# Refining a two-helix minibinder against a VapC toxin

The target is a type II toxin-antitoxin system VapC family toxin from Brevundimonas sp.; the sequence below may be one domain of it. VapC toxins are typically ribonucleases held in check by a partner antitoxin.

Target sequence: MTEYVIDTSAVVAFLLNEPGGDAVAPFLASALLNSVNLTEVVTRLVRGGYDPMRAHYLGCKVIDHDTDLADRAGRLWTGTARLGLSLGDRACLALALREGLPILTGDRPWARLDIGVDVRLIR

The starting design is a 65-residue minibinder whose two helices both face the target.

Starting design: MKEELMKETLEKIIEALERMESKLEAAEEANAGDPKQMAKSFGIIIKVAYEDILRILEKYKEKVQ

Backbone model:
Amino acid sequence: MTEYVIDTSAVVAFLLNEPGGDAVAPFLASALLNSVNLTEVVTRLVRGGYDPMRAHYLGCKVIDHDTDLADRAGRLWTGTARLGLSLGDRACLALALREGLPILTGDRPWARLDIGVDVRLIR
Amino acid sequence: MKEELMKETLEKIIEALERMESKLEAAEEANAGDPKQMAKSFGIIIKVAYEDILRILEKYKEKVQ
């Protein structure tokens, strides 16, 4: 059973029926989600007029973005700046690198990362 | 007026059910051999689809008032 760290774009693709959501569905209950990315998911649901409780039905294991992950995410700036990755993107990447897990994402530019993370695109 | 709105609403519900079915098929395939994971995937997929349909129906109710 492959465990993934899942980013905001992949969660949203499932929840809001965007392309690639079918590829996400089977892995949600075993996936890890950084709490910063949970903030982004909840924000998207609120802005779209959805019940934010949806973010809590996913079965994902939510991992708190603590001091250790924050430091790791900040250190990723050098390897990610050319792609314009956000704070939330680096939080997701930091979790994946720390856990040694692949990332499930809808953001195609992540496939060009050369920082030691295995990226699986949903679309 | 009312016929057009009802037709539009039914089309949205059908689309929601088709998306649910597509996700269930994907989970059935990807979680083959892991019945616990498949059951969890099905539950999440069905729950979200159910809420999508409720939201469609609530919007219809708002428009007819």
């Amino acid at each position: 059973m492959t465990e993934y760290v899942i980013d905001t774009s992949a969660v949203v693709a499932f929840l809001l029926n965007e392309p690639g959501g079918d590829a996400v569905a089977p892995f949600l209950a075993s996936a890890l989600l950084n709490s910063v990315n949970l903030t982004e998911v909840v924000t998207r649901l609120v802005r779209g007029g959805y019940d934010p409780m949806r973010a809590h039905y996913l079965g994902c294991k939510v991992i708190d973005h603590d001091t250790d992950l924050a430091d790791r995410a900040g250190r990723l700036w050098t390897g990610t700046a050319r792609l314009g990755l956000s704070l939330g993107d680096r939080a997701c990447l930091a979790l994946a690198l720390r856990e040694g897990l692949p990332i499930l994402t809808g953001d195609r530019p992540w496939a060009r990362l050369d920082i030691g993370v295995d990226v699986r695109l949903i679309r | 007026m009312k016929e057009e709105l009802m037709k539009e609403t039914l089309e949205k519900i059908i689309e929601a059910l088709e998306r649910m079915e597509s996700k269930l098929e994907a989970a059935e395939e990807a979680n083959a051999g892991d019945p616990k994971q498949m059951a969890k995937s099905f539950g999440i997929i069905i729950k979200v689809a159910y809420e999508d349909i409720l939201r469609i129906l609530e919007k219809y109710k708002e428009k007819v008032q």

On helix 1, binder K23 reaches target F14, N17, D22 and A25, while R19 hydrogen-bonds to N17. A27 and A30 sit against P26, and N31, in the loop between the helices, hydrogen-bonds to P26's backbone. On helix 2, I44 and I45 cover a greasy patch around target F14, L28, A29 and L58. Further along, V48 touches F14, E51 and D52 form salt bridges with R54, and R55 lies over Y50.

Structures and outcomes alike are computed, not measured: each verdict on binding comes from how a structure prediction model scored the interface. Every step tests one or two substitutions on the incumbent, the best design so far.

## Step 1: N31M and I44W

What happens when the loop asparagine and a central helix 2 isoleucine both become larger and more hydrophobic, N to M at position 31 and I to W at position 44?

Result: computed binding goes down by a large margin, and the starting design remains the incumbent. N31 had a hydrogen bond to the backbone of target P26, and I44 nestled among F14, L28, A29 and L58. The model offers no trustworthy placement for the variant, so its contacts can't explain the drop, nor can the two substitutions be told apart.

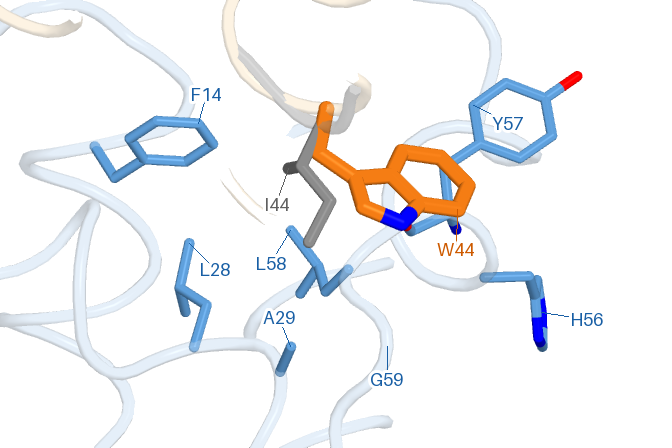
I44W, with the variant laid onto the earlier design's pose, near target F14, L28, A29 and L58; the old side chain is gray, the new one orange and the target's residues blue. Only one of the repeated predictions is pictured each time, with dashes for its possible hydrogen bonds; the text goes by what most predictions agree on, which may be fewer bonds.

## Step 2: E51F

Can an aromatic ring replace a charge on helix 2, E to F at position 51?

Result: the substitution is predicted to impair binding, and the incumbent stands. E51 had a salt bridge with target R54 and also touched Y57. Phenylalanine carries no charge, so losing that salt bridge probably contributes, though the variant's own pose is too uncertain to read.

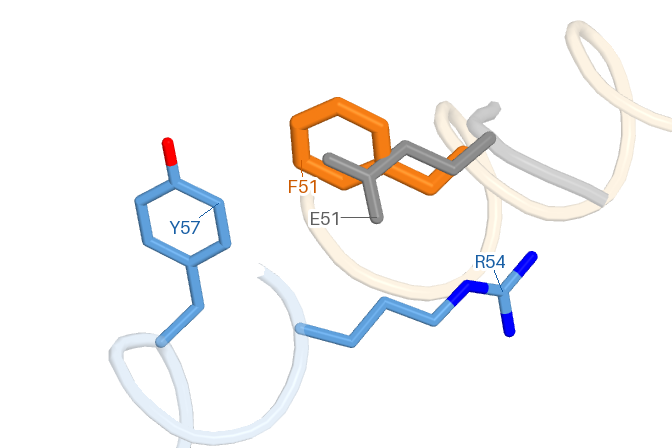
E51F beside target R54 and Y57.

## Step 3: R19A

How much does the long, charged side chain on helix 1 matter, if R becomes A at position 19?

Result: computed binding goes up, and R19A is carried forward. The arginine's hydrogen bond to target N17 disappears, leaving A19 only a light contact with N17 and D22. Elsewhere, binder E51 gains a hydrogen bond to Y57. Perhaps the arginine's bond was worth little to the score, but the contacts alone don't settle why less is better here.

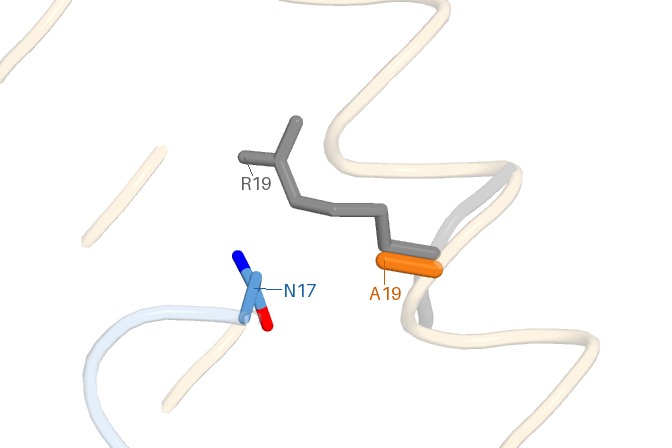
R19A beside target N17.

## Step 4: D34N and K47T

Does trimming charge help, with D to N at position 34 in the loop and K to T at position 47 on helix 2?

Result: the pair is inferior by the score, so neither substitution is kept. The contacts hardly change: residue 34 stays at the fringe near target M1, and residue 47 still rests on Y57. Nothing in them accounts for the loss or assigns it to one position.

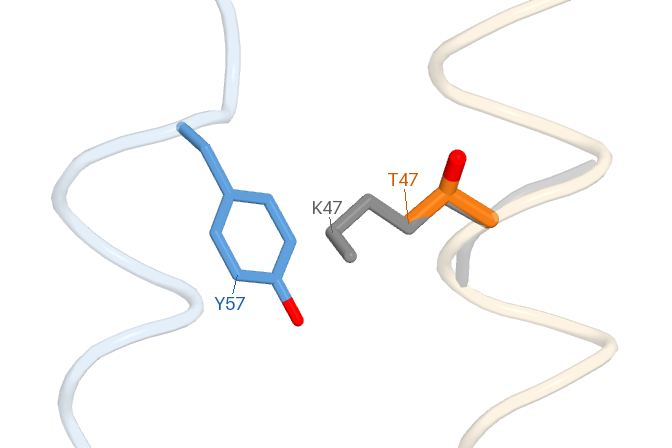
K47T beside target Y57.

## Step 5: A27V and A30V

What if two small helix 1 residues near target P26 gain some bulk, A to V at positions 27 and 30?

Result: the pair is predicted to improve binding, and both valines join the incumbent. V27 now touches A25 as well as P26, and V30 adds F27 to its contact with P26. The hydrogen bonds from N31 and Q37 to P26's backbone are lost, while K23 gains one to the backbone of F14. The extra nonpolar contact is a likely reason for the gain, shared between the two valines.

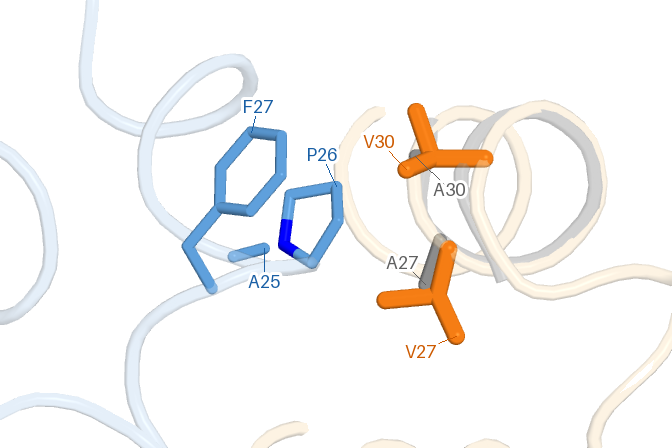
A27V and A30V against target A25, P26 and F27.

## Step 6: Q37R

Would a longer, positively charged side chain find more to hold at the start of helix 2, Q to R at position 37?

Result: the score stays level, and the glutamine is retained. Q37 makes only slight contact with target P26, A29 and S30; R37 lies against M1 and hydrogen-bonds to S30. One plausible reading is that this edge of the interface adds little.

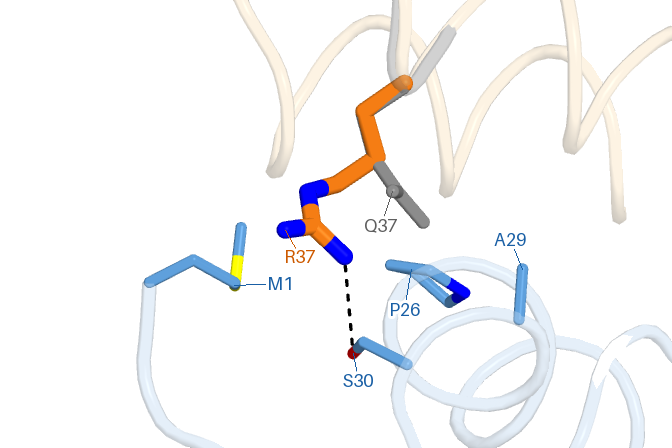
Q37R near target M1, P26, A29 and S30.

## Step 7: V48N and R55H

What follows from putting a polar residue in the middle of helix 2, V to N at position 48, while R becomes H at position 55?

Result: this pair is superior by the score, and both substitutions are carried forward. V48 had touched only target L15. N48 hydrogen-bonds to the backbone of F14 and L15 and to R54, while H55 keeps its contact with Y50 but loses a hydrogen bond to G48's backbone. There is a cost: binder E51 gives up its salt bridge with R54 and sits near the like-charged D51. The new hydrogen bonds at 48 may drive the gain, but this step doesn't separate the two substitutions.

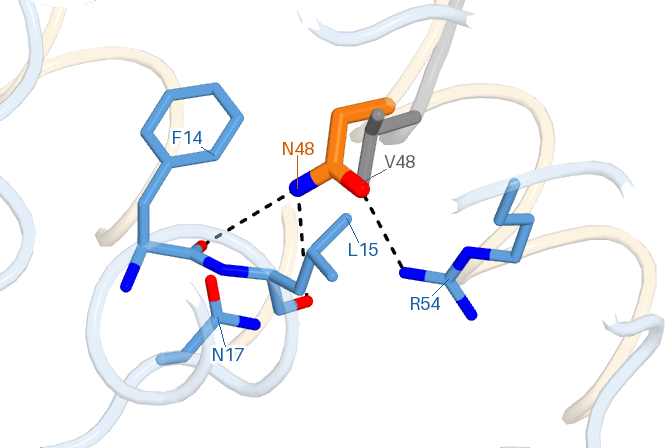
V48N near target F14, L15 and R54.

## Step 8: K23R and V27F

Can two contacting helix 1 residues be enlarged together, K to R at position 23 and V to F at position 27?

Result: computed binding falls a long way, and the incumbent stays put. R23 keeps every contact K23 had and adds a salt bridge with target D22. F27, however, touches P26 but no longer A25, and nearby contacts from A19, S22 and A26 vanish. The larger ring may fit poorly, though the pair leaves that unproven.

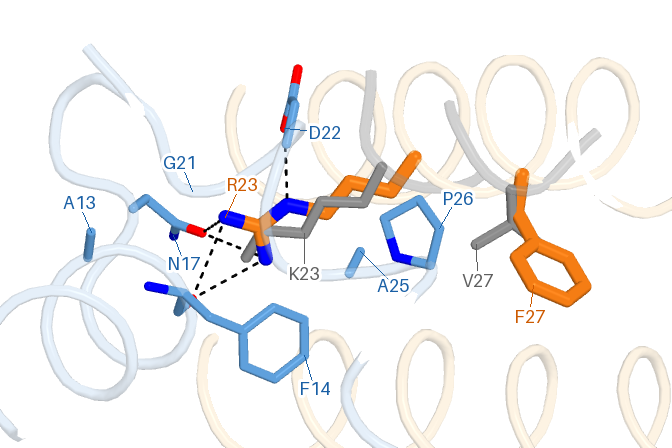
K23R and V27F around target F14, N17, D22, A25 and P26.

## Step 9: S22R

Does adding a positive charge opposite an acidic residue pay off, S to R at position 22 on helix 1?

Result: there is no real change in the computed score, and S22 stays. The arginine does form a salt bridge with target D22, which the serine merely touched, while K40 loses its contact with A29. Perhaps the new attraction is offset elsewhere.

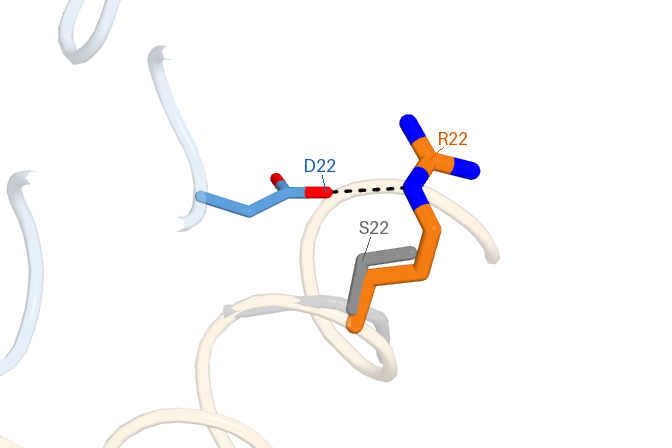
S22R beside target D22.

## Step 10: N31H

Can a histidine do more in the loop, N to H at position 31?

Result: the two designs come out about even, so the asparagine is kept. N31 has only a faint contact with target M1 and P26. H31 sits against both and hydrogen-bonds to P26's backbone, but the added contact brings no predicted benefit, and the contacts don't say why.

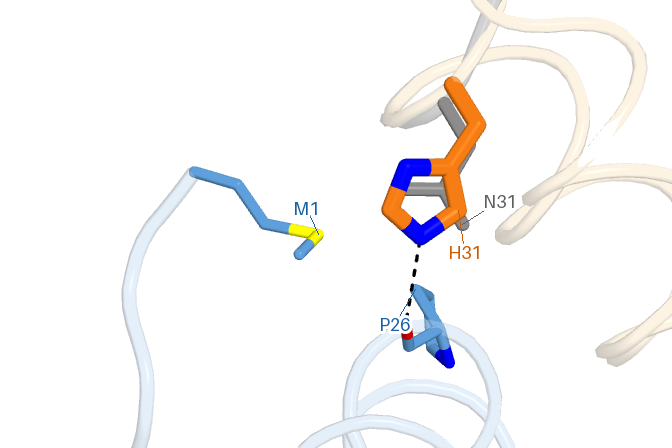
N31H near target M1 and P26.

## Step 11: K23M and Q37W

What if K becomes M at position 23 on helix 1 and Q becomes W at position 37 on helix 2?

Result: the pair is predicted to impair binding severely, and the incumbent is unchanged. K23 hydrogen-bonds to target N17 and to F14's backbone, and methionine's side chain can't replace those bonds. That may matter, but the variant has no reliable pose, and Q37W could share the blame.

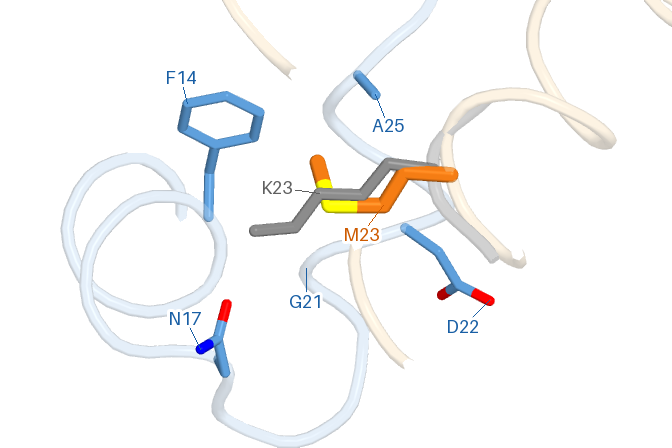
K23M, with the variant laid onto the earlier design's pose, near target F14, N17, D22 and A25.

## Step 12: N48V

Is the asparagine itself worth having? N to V at position 48 restores the original residue while H55 stays.

Result: valine is inferior by the score, so N48 remains. V48 touches target L15 but loses the hydrogen bonds to R54 and to the backbone of F14 and L15. This isolates position 48: with H55 in place, asparagine is preferred, plausibly for its hydrogen bonds.

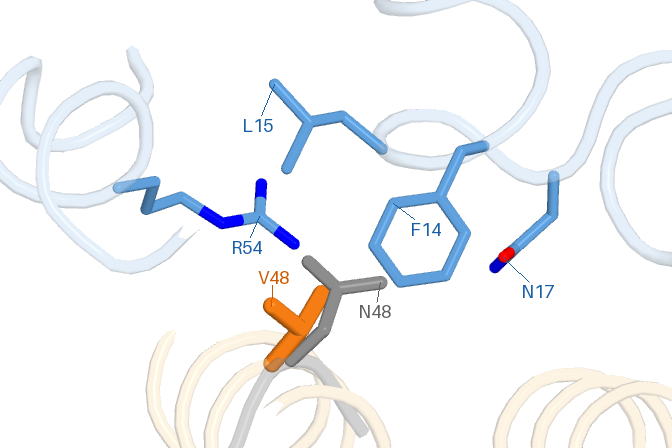
N48V near target F14, L15 and R54.

## Step 13: K47T and E51F

How do two earlier substitutions fare together in the newer design, K to T at position 47 and E to F at position 51?

Result: computed binding holds steady, and the incumbent is retained. T47 still contacts target Y57, and F51 touches both R54 and Y57. E51 no longer has a salt bridge to lose and sits near D51, which may be why phenylalanine costs less here than in the starting design, although K47T is also present.

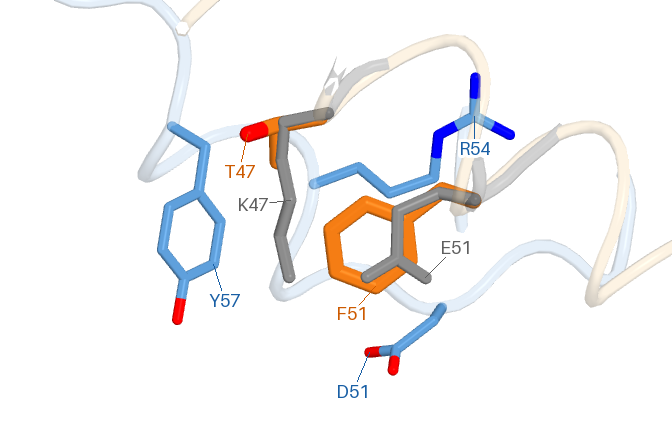
K47T and E51F around target D51, R54 and Y57.

## Step 14: N48I

Could a larger hydrophobic residue succeed on helix 2, N to I at position 48?

Result: computed binding drops sharply, and N48 stays. I48 touches target L15 and Y57 but makes none of the asparagine's hydrogen bonds; D52 also loses its bond to N17. Greasy contact seems a poor substitute for polar bonding here.

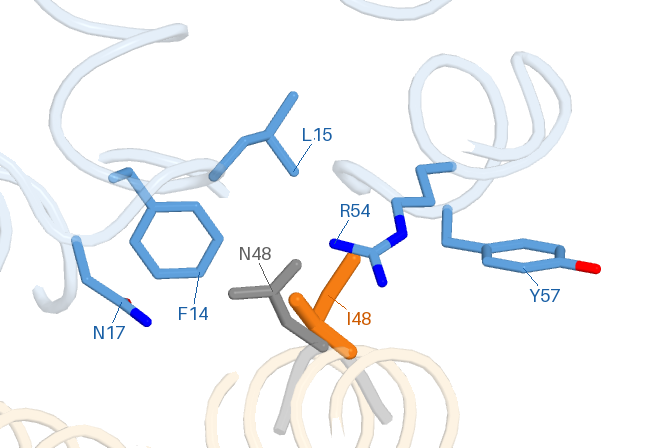
N48I near target F14, L15, R54 and Y57.

## Step 15: K23F and V30M

What do two hydrophobic substitutions do on helix 1, K to F at position 23 and V to M at position 30?

Result: the pair is far inferior by the score, leaving the incumbent in place. Phenylalanine can't supply K23's charge or its hydrogen bonds to target N17 and F14's backbone, a possible reason for the fall. V30 had rested on P26 and F27. With no dependable pose, the two effects can't be separated.

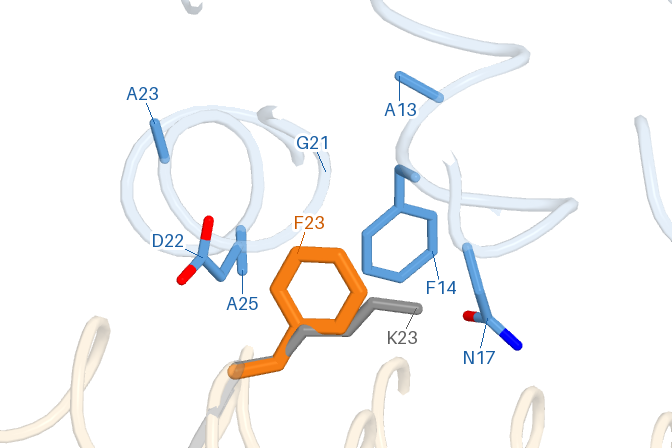
K23F, with the variant laid onto the earlier design's pose, near target F14, N17, D22 and A25.

## Step 16: I44W and D52W

Can helix 2 take two tryptophans, I to W at position 44 and D to W at position 52?

Result: the pair is predicted to weaken binding greatly, and neither is kept. W44 leaves target F14 and A29 for Y57, L58 and G59. W52 touches N17 and R54 but loses D52's hydrogen bond to N17. Tryptophan's size may force the shift at 44, though the step can't apportion the loss.

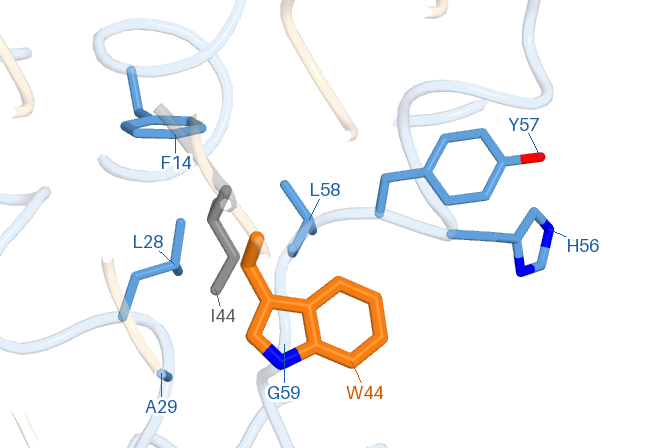
I44W near target F14, A29, Y57, L58 and G59.

## Step 17: N31Y

Is a bigger aromatic residue useful in the loop, N to Y at position 31?

Result: computed binding goes down, so N31 stays. Y31 sits against target M1 and P26 and hydrogen-bonds to P26's backbone, the same contacts listed for histidine, which scored level. The contacts therefore don't explain the loss.

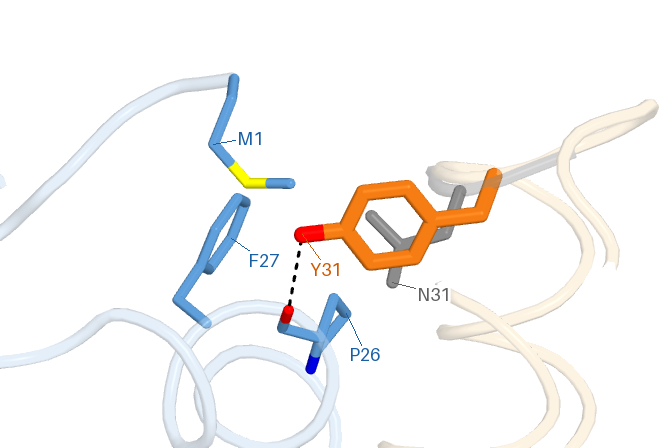
N31Y near target M1 and P26.

## Step 18: A16F and I45V

What happens with A to F at position 16, at the edge of helix 1, and I to V at position 45, in the greasy patch?

Result: the score barely registers the pair, and the incumbent holds. F16 still only grazes target N17, while the smaller V45 keeps F14 but loses A25. Other hydrogen bonds come and go, which may balance out.

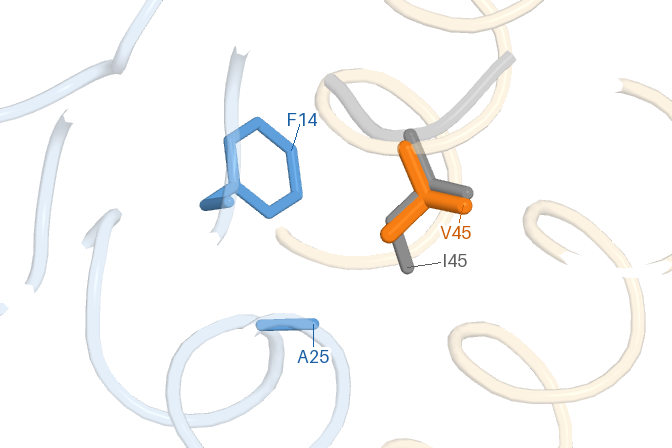
I45V near target F14 and A25.

## Step 19: N48F

Would broad aromatic contact outdo the asparagine, N to F at position 48?

Result: computed binding goes down by a wide margin, and N48 is kept. F48 spreads over target F14, L15, R54, Y57 and L58, yet has none of N48's hydrogen bonds. More contact doesn't make up for them, it seems.

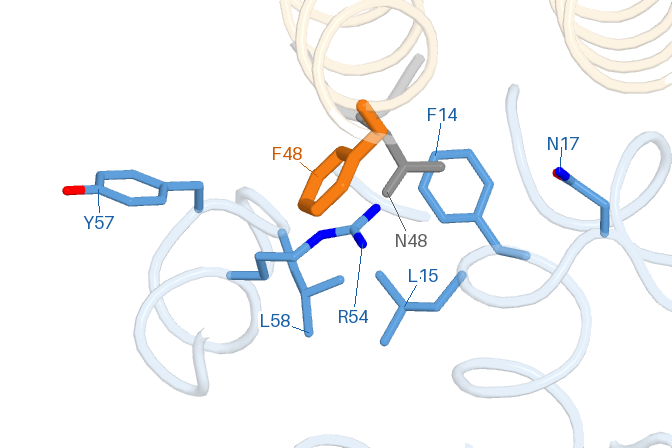
N48F near target F14, L15, R54, Y57 and L58.

## The final design

The overall best is the design set at step 7, carrying R19A, A27V, A30V, V48N and R55H. It scores far better than the start, with a confidently predicted interface.

Final design: MKEELMKETLEKIIEALEAMESKLEAVEEVNAGDPKQMAKSFGIIIKNAYEDILHILEKYKEKVQ

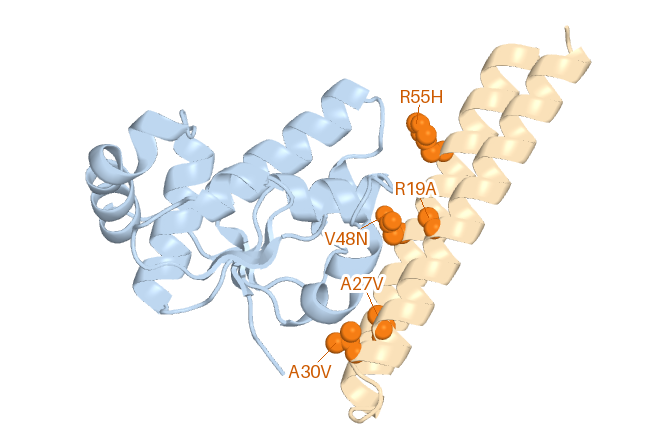
The whole final complex, with the target pale blue, the binder pale orange and the side chains that differ from the start shown as orange spheres.

## What this target wants from a binder

The clearest preference is at position 48. Beside target F14, L15 and R54, the predictions favor asparagine, a polar side chain that can hydrogen-bond; valine, isoleucine and phenylalanine all score worse, so avoid purely hydrophobic residues there.

At 27 and 30, facing target A25, P26 and F27, modest hydrophobic residues are favored: the two valines improve on alanines as a pair. Phenylalanine at 27 and methionine at 30 appear only in poor pairs, so caution about size is reasonable but unproven. Position 19, near N17, favors small alanine over arginine.

Keep K23, which bonds to N17 and F14's backbone. Every design that replaces it scores far worse, though always with a second substitution. Keep I44 against F14, A29 and L58 as well, since tryptophan there appears only in badly scoring pairs. Position 45 seems to tolerate either isoleucine or valine.

At 51, the value of glutamate appears to depend on its salt bridge with R54. H55 rests on Y50, but its own contribution was never isolated. At the edges, extra contacts earn little: arginine at 22 or 37 and histidine at 31 leave the score level, and tyrosine at 31 lowers it. Overall, the predictions favor matching the chemistry of each spot over simply adding bulk.